An antibody approaching this site on the regulatory protein LuxR from Paenibacillus polymyxa faced a largely helical surface crowded with glutamates, with a lysine, several glutamines and a few hydrophobic side chains among them. The problem was to cover that surface without stripping water from charged groups and leaving them unpartnered. All structures and effects on binding described here came from computer modelling, not from measurement.

The target sequence was: MLSQEEIKEFEAVQLFMERAFLVAPKLQPTLENLQLVGAICKKIEGIPLAIELAASRMSILTLEQMEERLASLLTLLTAG

The starting antibody Fv was: VH: EVQLVQSGAEVKKPGASVKVSCKASGYTITYFALYWVRQAPGQGLEWIGEIQARWRFTNFNEKFKSRATLTVDTSTSTAYLELSSLRSEDTAVYYCARHSLMHYWGQGTLVTVSS VL: DIQMTQSPSSLSASVGDRVTITCKASQNISNYLAWFQQKPGKAPKGLIRSASTLLSGVPSRFSGSGSGTDFTLTISSLQPEDFATYYCQQNRSTPLTFGQGTKVEIK

Predicted complex (target, then binder):
Amino acid sequence: MLSQEEIKEFEAVQLFMERAFLVAPKLQPTLENLQLVGAICKKIEGIPLAIELAASRMSILTLEQMEERLASLLTLLTAG
Amino acid sequence: EVQLVQSGAEVKKPGASVKVSCKASGYTITYFALYWVRQAPGQGLEWIGEIQARWRFTNFNEKFKSRATLTVDTSTSTAYLELSSLRSEDTAVYYCARHSLMHYWGQGTLVTVSS
Amino acid sequence: DIQMTQSPSSLSASVGDRVTITCKASQNISNYLAWFQQKPGKAPKGLIRSASTLLSGVPSRFSGSGSGTDFTLTISSLQPEDFATYYCQQNRSTPLTFGQGTKVEIK
């Protein structure tokens, strides 16, 4: 597991949090939440458009739900 | 070449406010959280709070939350701590710091509160 | 809030001595601990992050160890420039908190 400092160094995480705060202003950048954001950003390979789309879903999804759905999608796409 | 340069020493009376500046160079100020820490004479270090301007996020030690304001002016690359309703126990050196993989600190700003 | 307790509060040692400073957290902070050095009249300087990772430019005589609640800063061979006060800090959760400091004096 990466530290808070290491997670915050990624531009993908910086972008995700910037966009997430626009639609979910009560989001707290706790260690746990930053770790989830890092996992989400890794699953979408740091692609800026994908980050902005994922972050916009924070109005209707929690970070846990988003990470879970992305993990399931990737399992489906790679199991074949 | 990352540098944090703070404003000069201040002398204030109880009840006044102080605004300490911290000018960042060598990086984009919005990309990293800035922390504020103080140290009373002969004492240890006390965390005041943080600002992450890119996220529009601030967070404070509850001790200071009602009296402290953190802002960033991106056009001048300068962060500010404002502390109101000053008391003698607020006499301290105030530091800004960038806490990342490398730790960068401003030189400190002495604020003296005396009647 | 997570309390950080350092020991000793001060110590005297000779150049070349091995110096050990301990830091105890009031609850489990995994490895989210940093060590700082501060000389009189100067801002603190980072030494170690993540309990054991030496920051760039810090001499190899400094090392950190520990996880959970008990942490140690070691200076393997004290040098004249190591005369300073040392602080631990947890960064597991806010508010970030420091130990009270350990002043290292040279005999």

Heavy- and light-chain residues carry the prefixes H: and L:, target residues carry none, and numbering is sequential along each chain. Each variant was built on, and compared with, the best design so far, called the baseline.

The first variant was H:Gln52→Ile, in CDR-H2, where the glutamine had hydrogen-bonded to Gln14. The modelled interface improved, and the mutation was kept. The isoleucine only grazed Lys8, while H:His99 gained packing against Glu5. The lost hydrogen bond was evidently dispensable, perhaps because H:Tyr31 and H:Trp55 also engaged Gln14, though the new contacts explained the gain only in part.

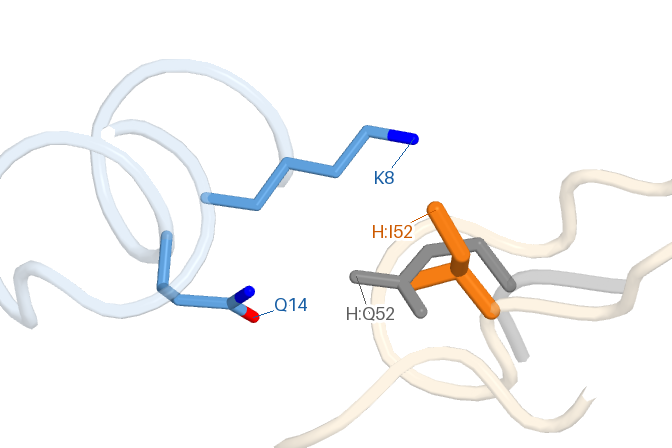
H:Gln52→Ile is shown near Lys8 and Gln14, with the old side chain gray, the new one orange and target residues blue. Dashes in these pictures mark polar contacts in a single prediction; the discussion ignores those that don't recur across predictions.

H:Phe57→His changed a CDR-H2 ring that packed against Phe21 and Pro29. The modelled interface deteriorated sharply, and the complex could no longer be placed reliably. Histidine is smaller and more polar than phenylalanine, and was probably a poor partner for those two nonpolar rings.

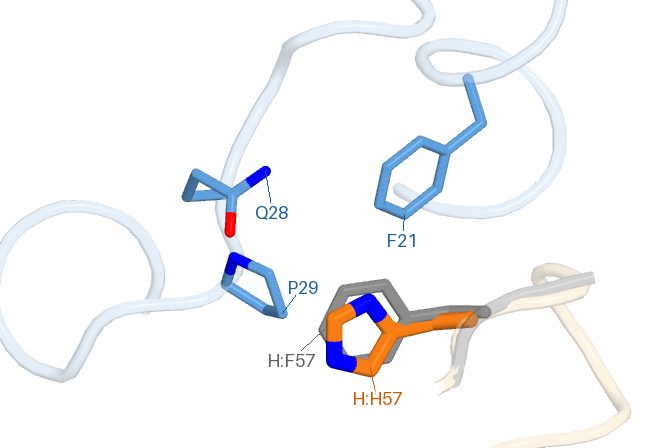
H:Phe57→His is laid onto the earlier pose, beside Phe21, Gln28 and Pro29.

H:Trp55→Tyr/H:Phe57→Trp/H:Leu101→Gly altered both heavy-chain loops CDR-H2 and CDR-H3. H:Trp55 had lain across Lys8, Gln14, Met17, Glu18, Phe21, Pro29 and Leu34, hydrogen-bonding to the backbone and side chain of Gln14. H:Phe57 had covered Phe21 and Pro29, and H:Leu101 had rested on Glu5. A large deterioration of the modelled interface followed. The tyrosine reached only Met17, Glu18 and Phe21, the new tryptophan only Pro29, and the glycine scarcely met Glu9. New contacts from H:Arg54 to Gln14 and H:Ser100 to Glu9 did not compensate. Reduced packing was the likely cause, but no single mutation could be blamed.

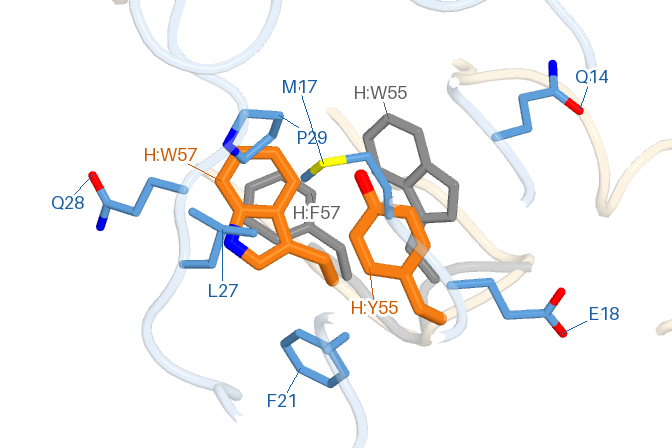
H:Trp55→Tyr/H:Phe57→Trp is shown with target residues including Gln14, Met17, Glu18, Phe21 and Pro29.

In CDR-H1, H:Tyr35→Glu replaced a side chain that only brushed Lys8. The modelled interface deteriorated severely. The glutamate found no lasting partner, and both H:His99 and H:Leu101 lost their packing on Glu5, although the latter gained a backbone hydrogen bond to Glu9. An added carboxylate near Glu5 may have been repelled, or the tyrosine ring may have been supporting CDR-H3.

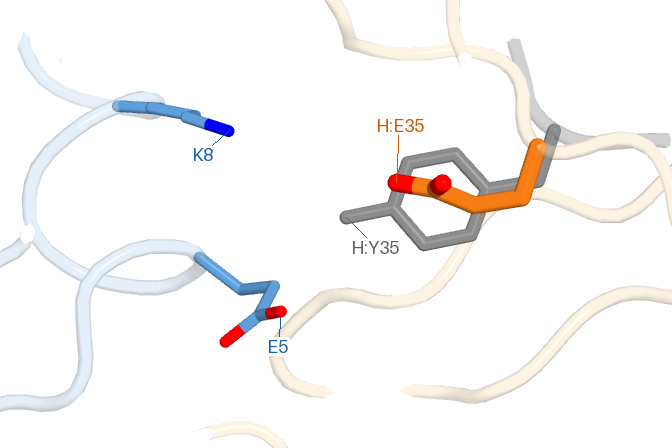
H:Tyr35→Glu is shown with Glu5 and Lys8.

The variant H:Glu50→Leu/H:Ser100→Asp/H:Leu101→Phe changed a CDR-H2 residue salt-bridged to Lys8, a serine in faint contact with Glu9 and the leucine lying on Glu5. This brought a steep deterioration in the modelled interface, with no dependable pose to inspect. Removing the lysine's counter-charge and putting an aspartate near Glu9 both looked electrostatically costly, and the bulkier phenylalanine could also have contributed.

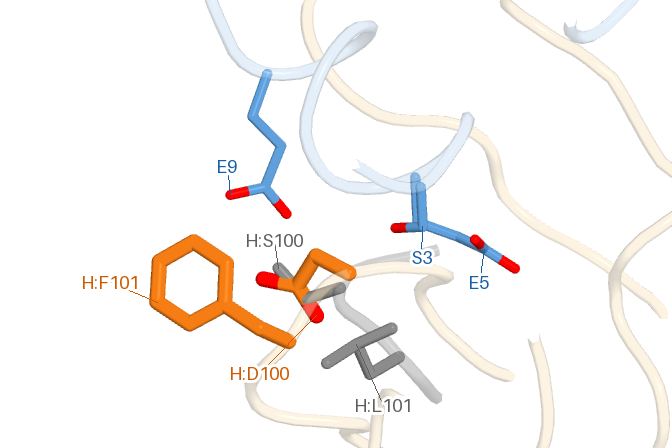
H:Ser100→Asp/H:Leu101→Phe is laid onto the earlier pose, near Ser3, Glu5 and Glu9.

H:Arg54→Leu/L:Tyr32→Phe/L:Asn91→Leu involved both chains. The CDR-H2 arginine had formed salt bridges with Glu11 and Glu18 and packed on Gln14 and Glu18. The CDR-L1 tyrosine had lain against Ser3 and Leu31, and the CDR-L3 asparagine had made a backbone hydrogen bond to Gln4 and a hydrogen bond to Glu5. The modelled interface deteriorated greatly, leaving the binding mode uncertain. All three mutations removed polar groups, and leucines would have offered the glutamates no replacement for their lost partners.

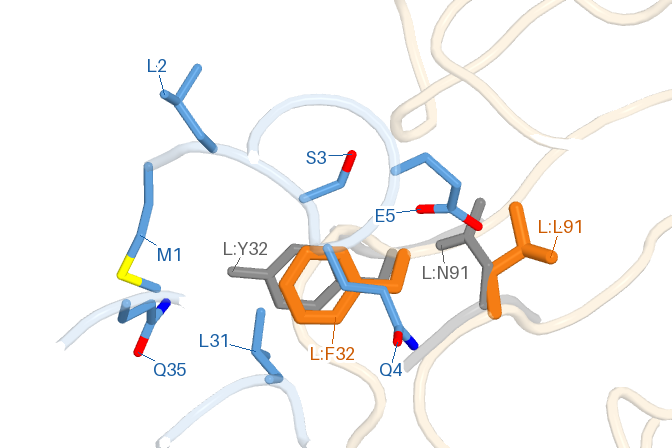
L:Tyr32→Phe/L:Asn91→Leu is laid onto the earlier pose, with target residues including Ser3, Gln4, Glu5, Leu31 and Gln35.

H:Phe32→Thr/H:Arg54→Lys/L:Asn91→Arg changed the same arginine and asparagine, along with a CDR-H1 ring that packed on Glu9. Here too the modelled interface deteriorated heavily, and no trustworthy pose emerged. Extra positive charge was therefore not enough, even on an acidic surface. Lysine may have failed to span Glu11 and Glu18 as the broad guanidinium group had, or arginine may have been too long for L:91, but these effects were not separated.

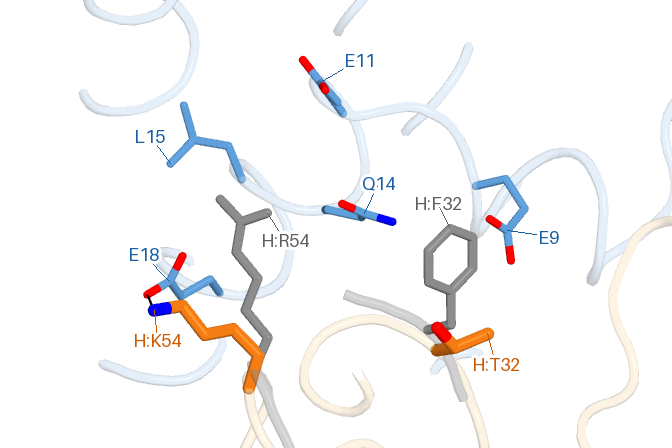
H:Phe32→Thr/H:Arg54→Lys is shown with Glu9, Glu11, Gln14, Leu15 and Glu18.

H:Tyr31→Thr/L:Thr94→Gln paired a CDR-H1 residue that made a backbone hydrogen bond to Gln14 with a CDR-L3 residue that had no persistent contact. The modelled interface improved, and both mutations joined the baseline. The threonine preserved the backbone bond, which needed no aromatic ring, and the longer glutamine just reached Gln4 and Lys8. H:Arg54 gained a hydrogen bond to Gln14, while H:Trp55 lost its bond to that side chain and H:Leu101 left Glu5. These small exchanges did not reveal which mutation helped.

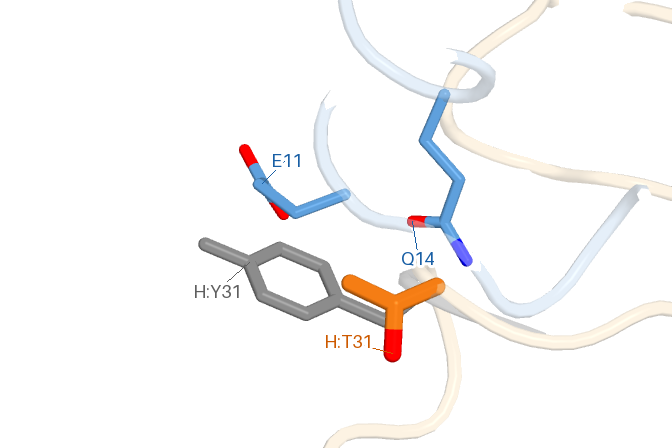
H:Tyr31→Thr is shown beside Glu11 and Gln14.

In H:Phe57→Met/L:Arg92→Met, the outgoing residues were the ring on Phe21 and Pro29 and a CDR-L3 arginine that packed on Leu31 and formed a salt bridge with Glu32. The modelled interface deteriorated markedly. H:Met57 still touched both hydrophobic partners, whereas L:Met92 made only a backbone hydrogen bond to Gln4. That made the loss of the arginine's contacts the more visible suspect, although a flexible methionine might also have packed less well than a ring.

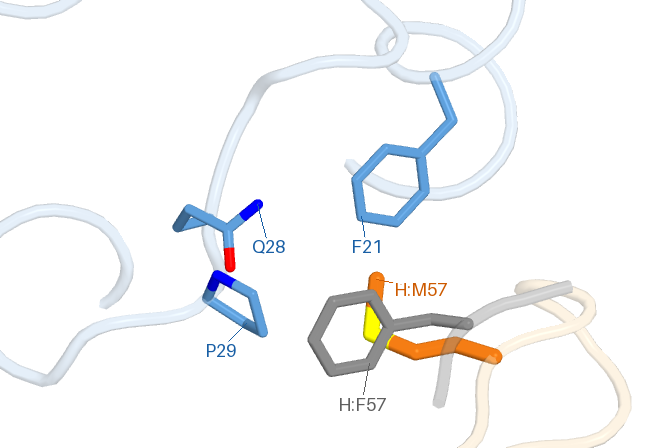
H:Phe57→Met is shown with Phe21, Gln28 and Pro29.

H:Glu50→Leu/L:Ser30→Gln/L:Ser93→Asn changed the salt-bridge partner of Lys8 and two light-chain serines that lightly touched Met1 and Gln4, respectively. The deterioration of the modelled interface was large, and the pose was too uncertain to read. Both variants containing H:Glu50→Leu had now fared this way, which suggested that Lys8 needed its counter-charge, though the mutation was never tested alone.

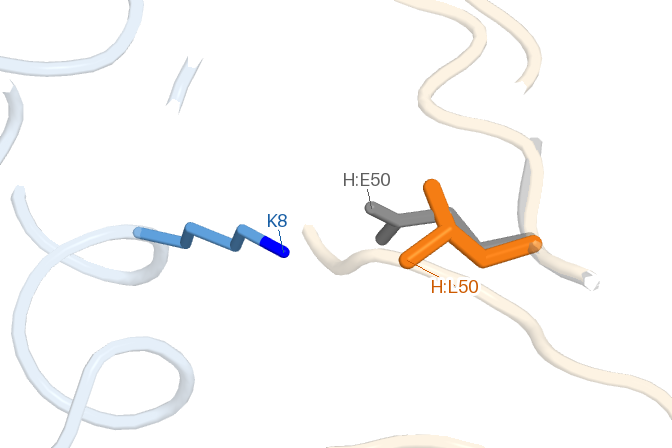
H:Glu50→Leu is laid onto the earlier pose, next to Lys8.

H:Phe32→Pro/H:Leu101→Thr replaced residues that packed on Glu9 and, in this baseline, Glu6. The modelled interface was essentially unchanged, so the baseline stood. The proline hardly reached Glu9, but the threonine still packed on Glu6, and H:Arg98 gained a salt bridge to Glu9. H:Thr31 traded its backbone bond to Gln14 for packing. Gains and losses may have cancelled, and neither large hydrophobic side chain appeared essential.

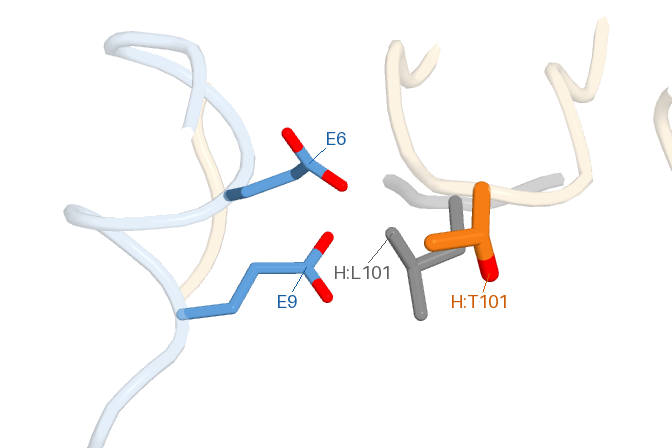
H:Leu101→Thr is shown with Glu6 and Glu9.

H:Trp55→Phe changed only the indole that spanned Lys8, Gln14, Met17, Glu18, Phe21 and Pro29 and hydrogen-bonded to the Gln14 backbone. The modelled interface deteriorated drastically. Phenylalanine retained just Met17, and a new hydrogen bond from L:Gln94 to Gln4 did not make up for it. Together with the earlier tyrosine variant, this suggested that aromatic character alone was insufficient, and that the site favored the indole's broad face and its NH donor.

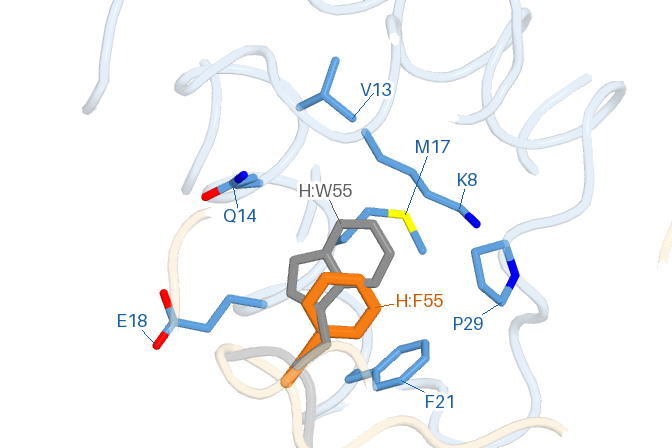
H:Trp55→Phe is shown among Lys8, Val13, Gln14, Met17, Glu18, Phe21 and Pro29.

H:Phe57→Tyr added a hydroxyl to the ring lying on Phe21 and Pro29. The modelled interface held roughly steady, and the mutation was not retained. Tyrosine kept both contacts and added none. Set against the histidine result, this implied that a benzene-sized ring did the useful work and that a polar group was tolerable at its tip.

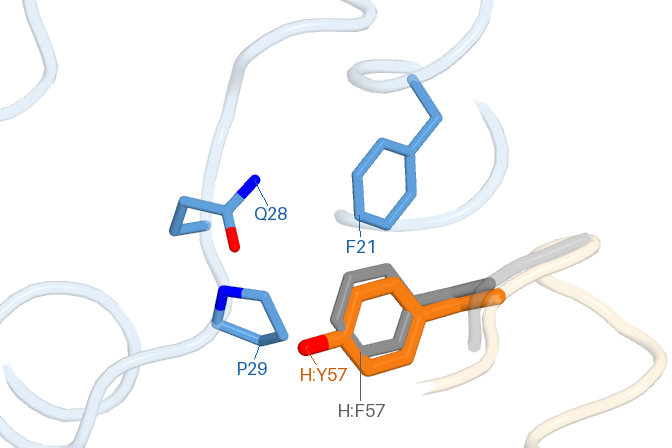
H:Phe57→Tyr is shown beside Phe21, Gln28 and Pro29.

L:Ser30→Gly removed a CDR-L1 side chain that just skimmed Met1. There was no appreciable change in the modelled interface, and the serine stayed. Glycine made no stable contact, so this peripheral touch had probably contributed little.

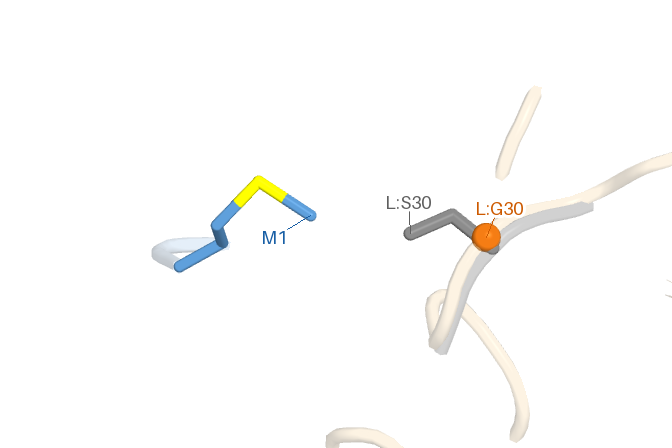
L:Ser30→Gly is shown near Met1.

H:His99→Phe/H:Ser100→Gly/H:Leu101→Thr rewrote a stretch of CDR-H3 in which the histidine packed on Glu5, the serine grazed Glu9 and the leucine packed on Glu6. The modelled interface improved, and all three mutations were adopted. Phenylalanine kept the packing on Glu5, while glycine lay lightly against Glu5, Glu6 and Glu9. The threonine hydrogen-bonded to Glu9 through both backbone and side chain, and L:Gln94 gained a hydrogen bond to Gln4. Threonine had not made those bonds alongside H:Pro32, so the glycine or phenylalanine may have let the loop present its donors to the carboxylate. The credit belonged to the combination.

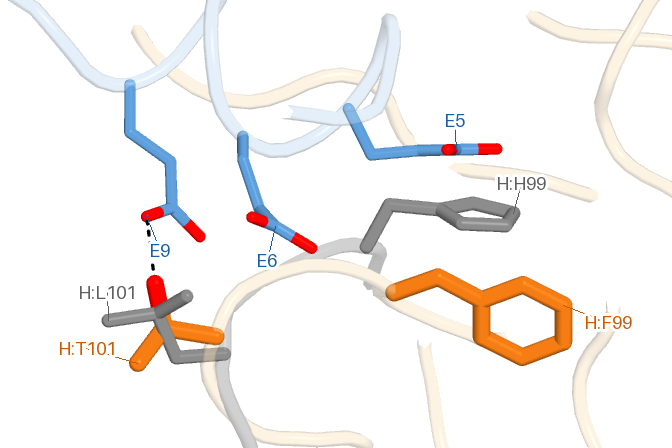
H:His99→Phe/H:Leu101→Thr is shown with Glu5, Glu6 and Glu9.

That variant was the best of the run, with a confidently modelled interface that was greatly improved over the start. It carried H:Tyr31→Thr/H:Gln52→Ile/H:His99→Phe/H:Ser100→Gly/H:Leu101→Thr/L:Thr94→Gln.

Its sequence was: VH: EVQLVQSGAEVKKPGASVKVSCKASGYTITTFALYWVRQAPGQGLEWIGEIIARWRFTNFNEKFKSRATLTVDTSTSTAYLELSSLRSEDTAVYYCARFGTMHYWGQGTLVTVSS VL: DIQMTQSPSSLSASVGDRVTITCKASQNISNYLAWFQQKPGKAPKGLIRSASTLLSGVPSRFSGSGSGTDFTLTISSLQPEDFATYYCQQNRSQPLTFGQGTKVEIK

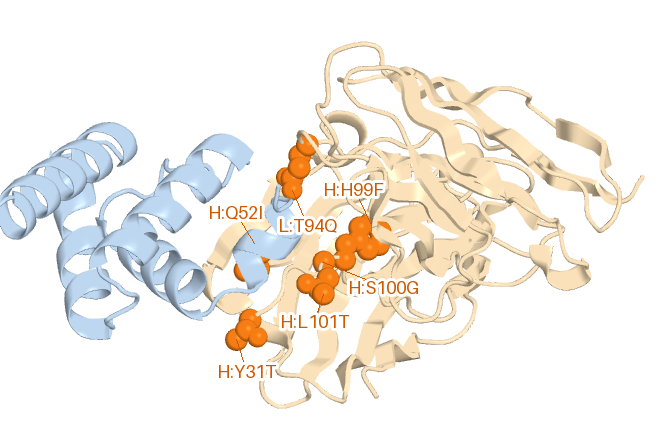
The whole final complex is shown with the target pale blue, the binder pale orange and the side chains that differ from the start as orange spheres.

The predictions favored an aromatic anchor in CDR-H2: tryptophan at H:55, spread from Lys8 and Gln14 to Met17, Phe21 and Pro29, with phenylalanine or tyrosine at H:57. Around it they favored matched charges, with H:Glu50 on Lys8, H:Arg54 on Glu11 and Glu18, and L:Arg92 on Glu32, although that evidence came from combined mutations. The framework residue L:Arg49 paired with Glu6 but was never varied.

Elsewhere, the best model met the glutamates with neutral donors and close packing. H:Tyr35 and L:Asn91 hydrogen-bonded to Glu5 with H:Phe99 against it, and H:Thr101, following a glycine, bonded to Glu9. H:Ile52 packed on Lys8, L:Gln94 bonded to Gln4, and L:Tyr32 covered Ser3 and Leu31 while bonding to Gln35. The predictions argued against a smaller ring at H:55, histidine at H:57, new carboxylates near Glu5 or Glu9, and hydrophobic replacements for the salt-bridging residues.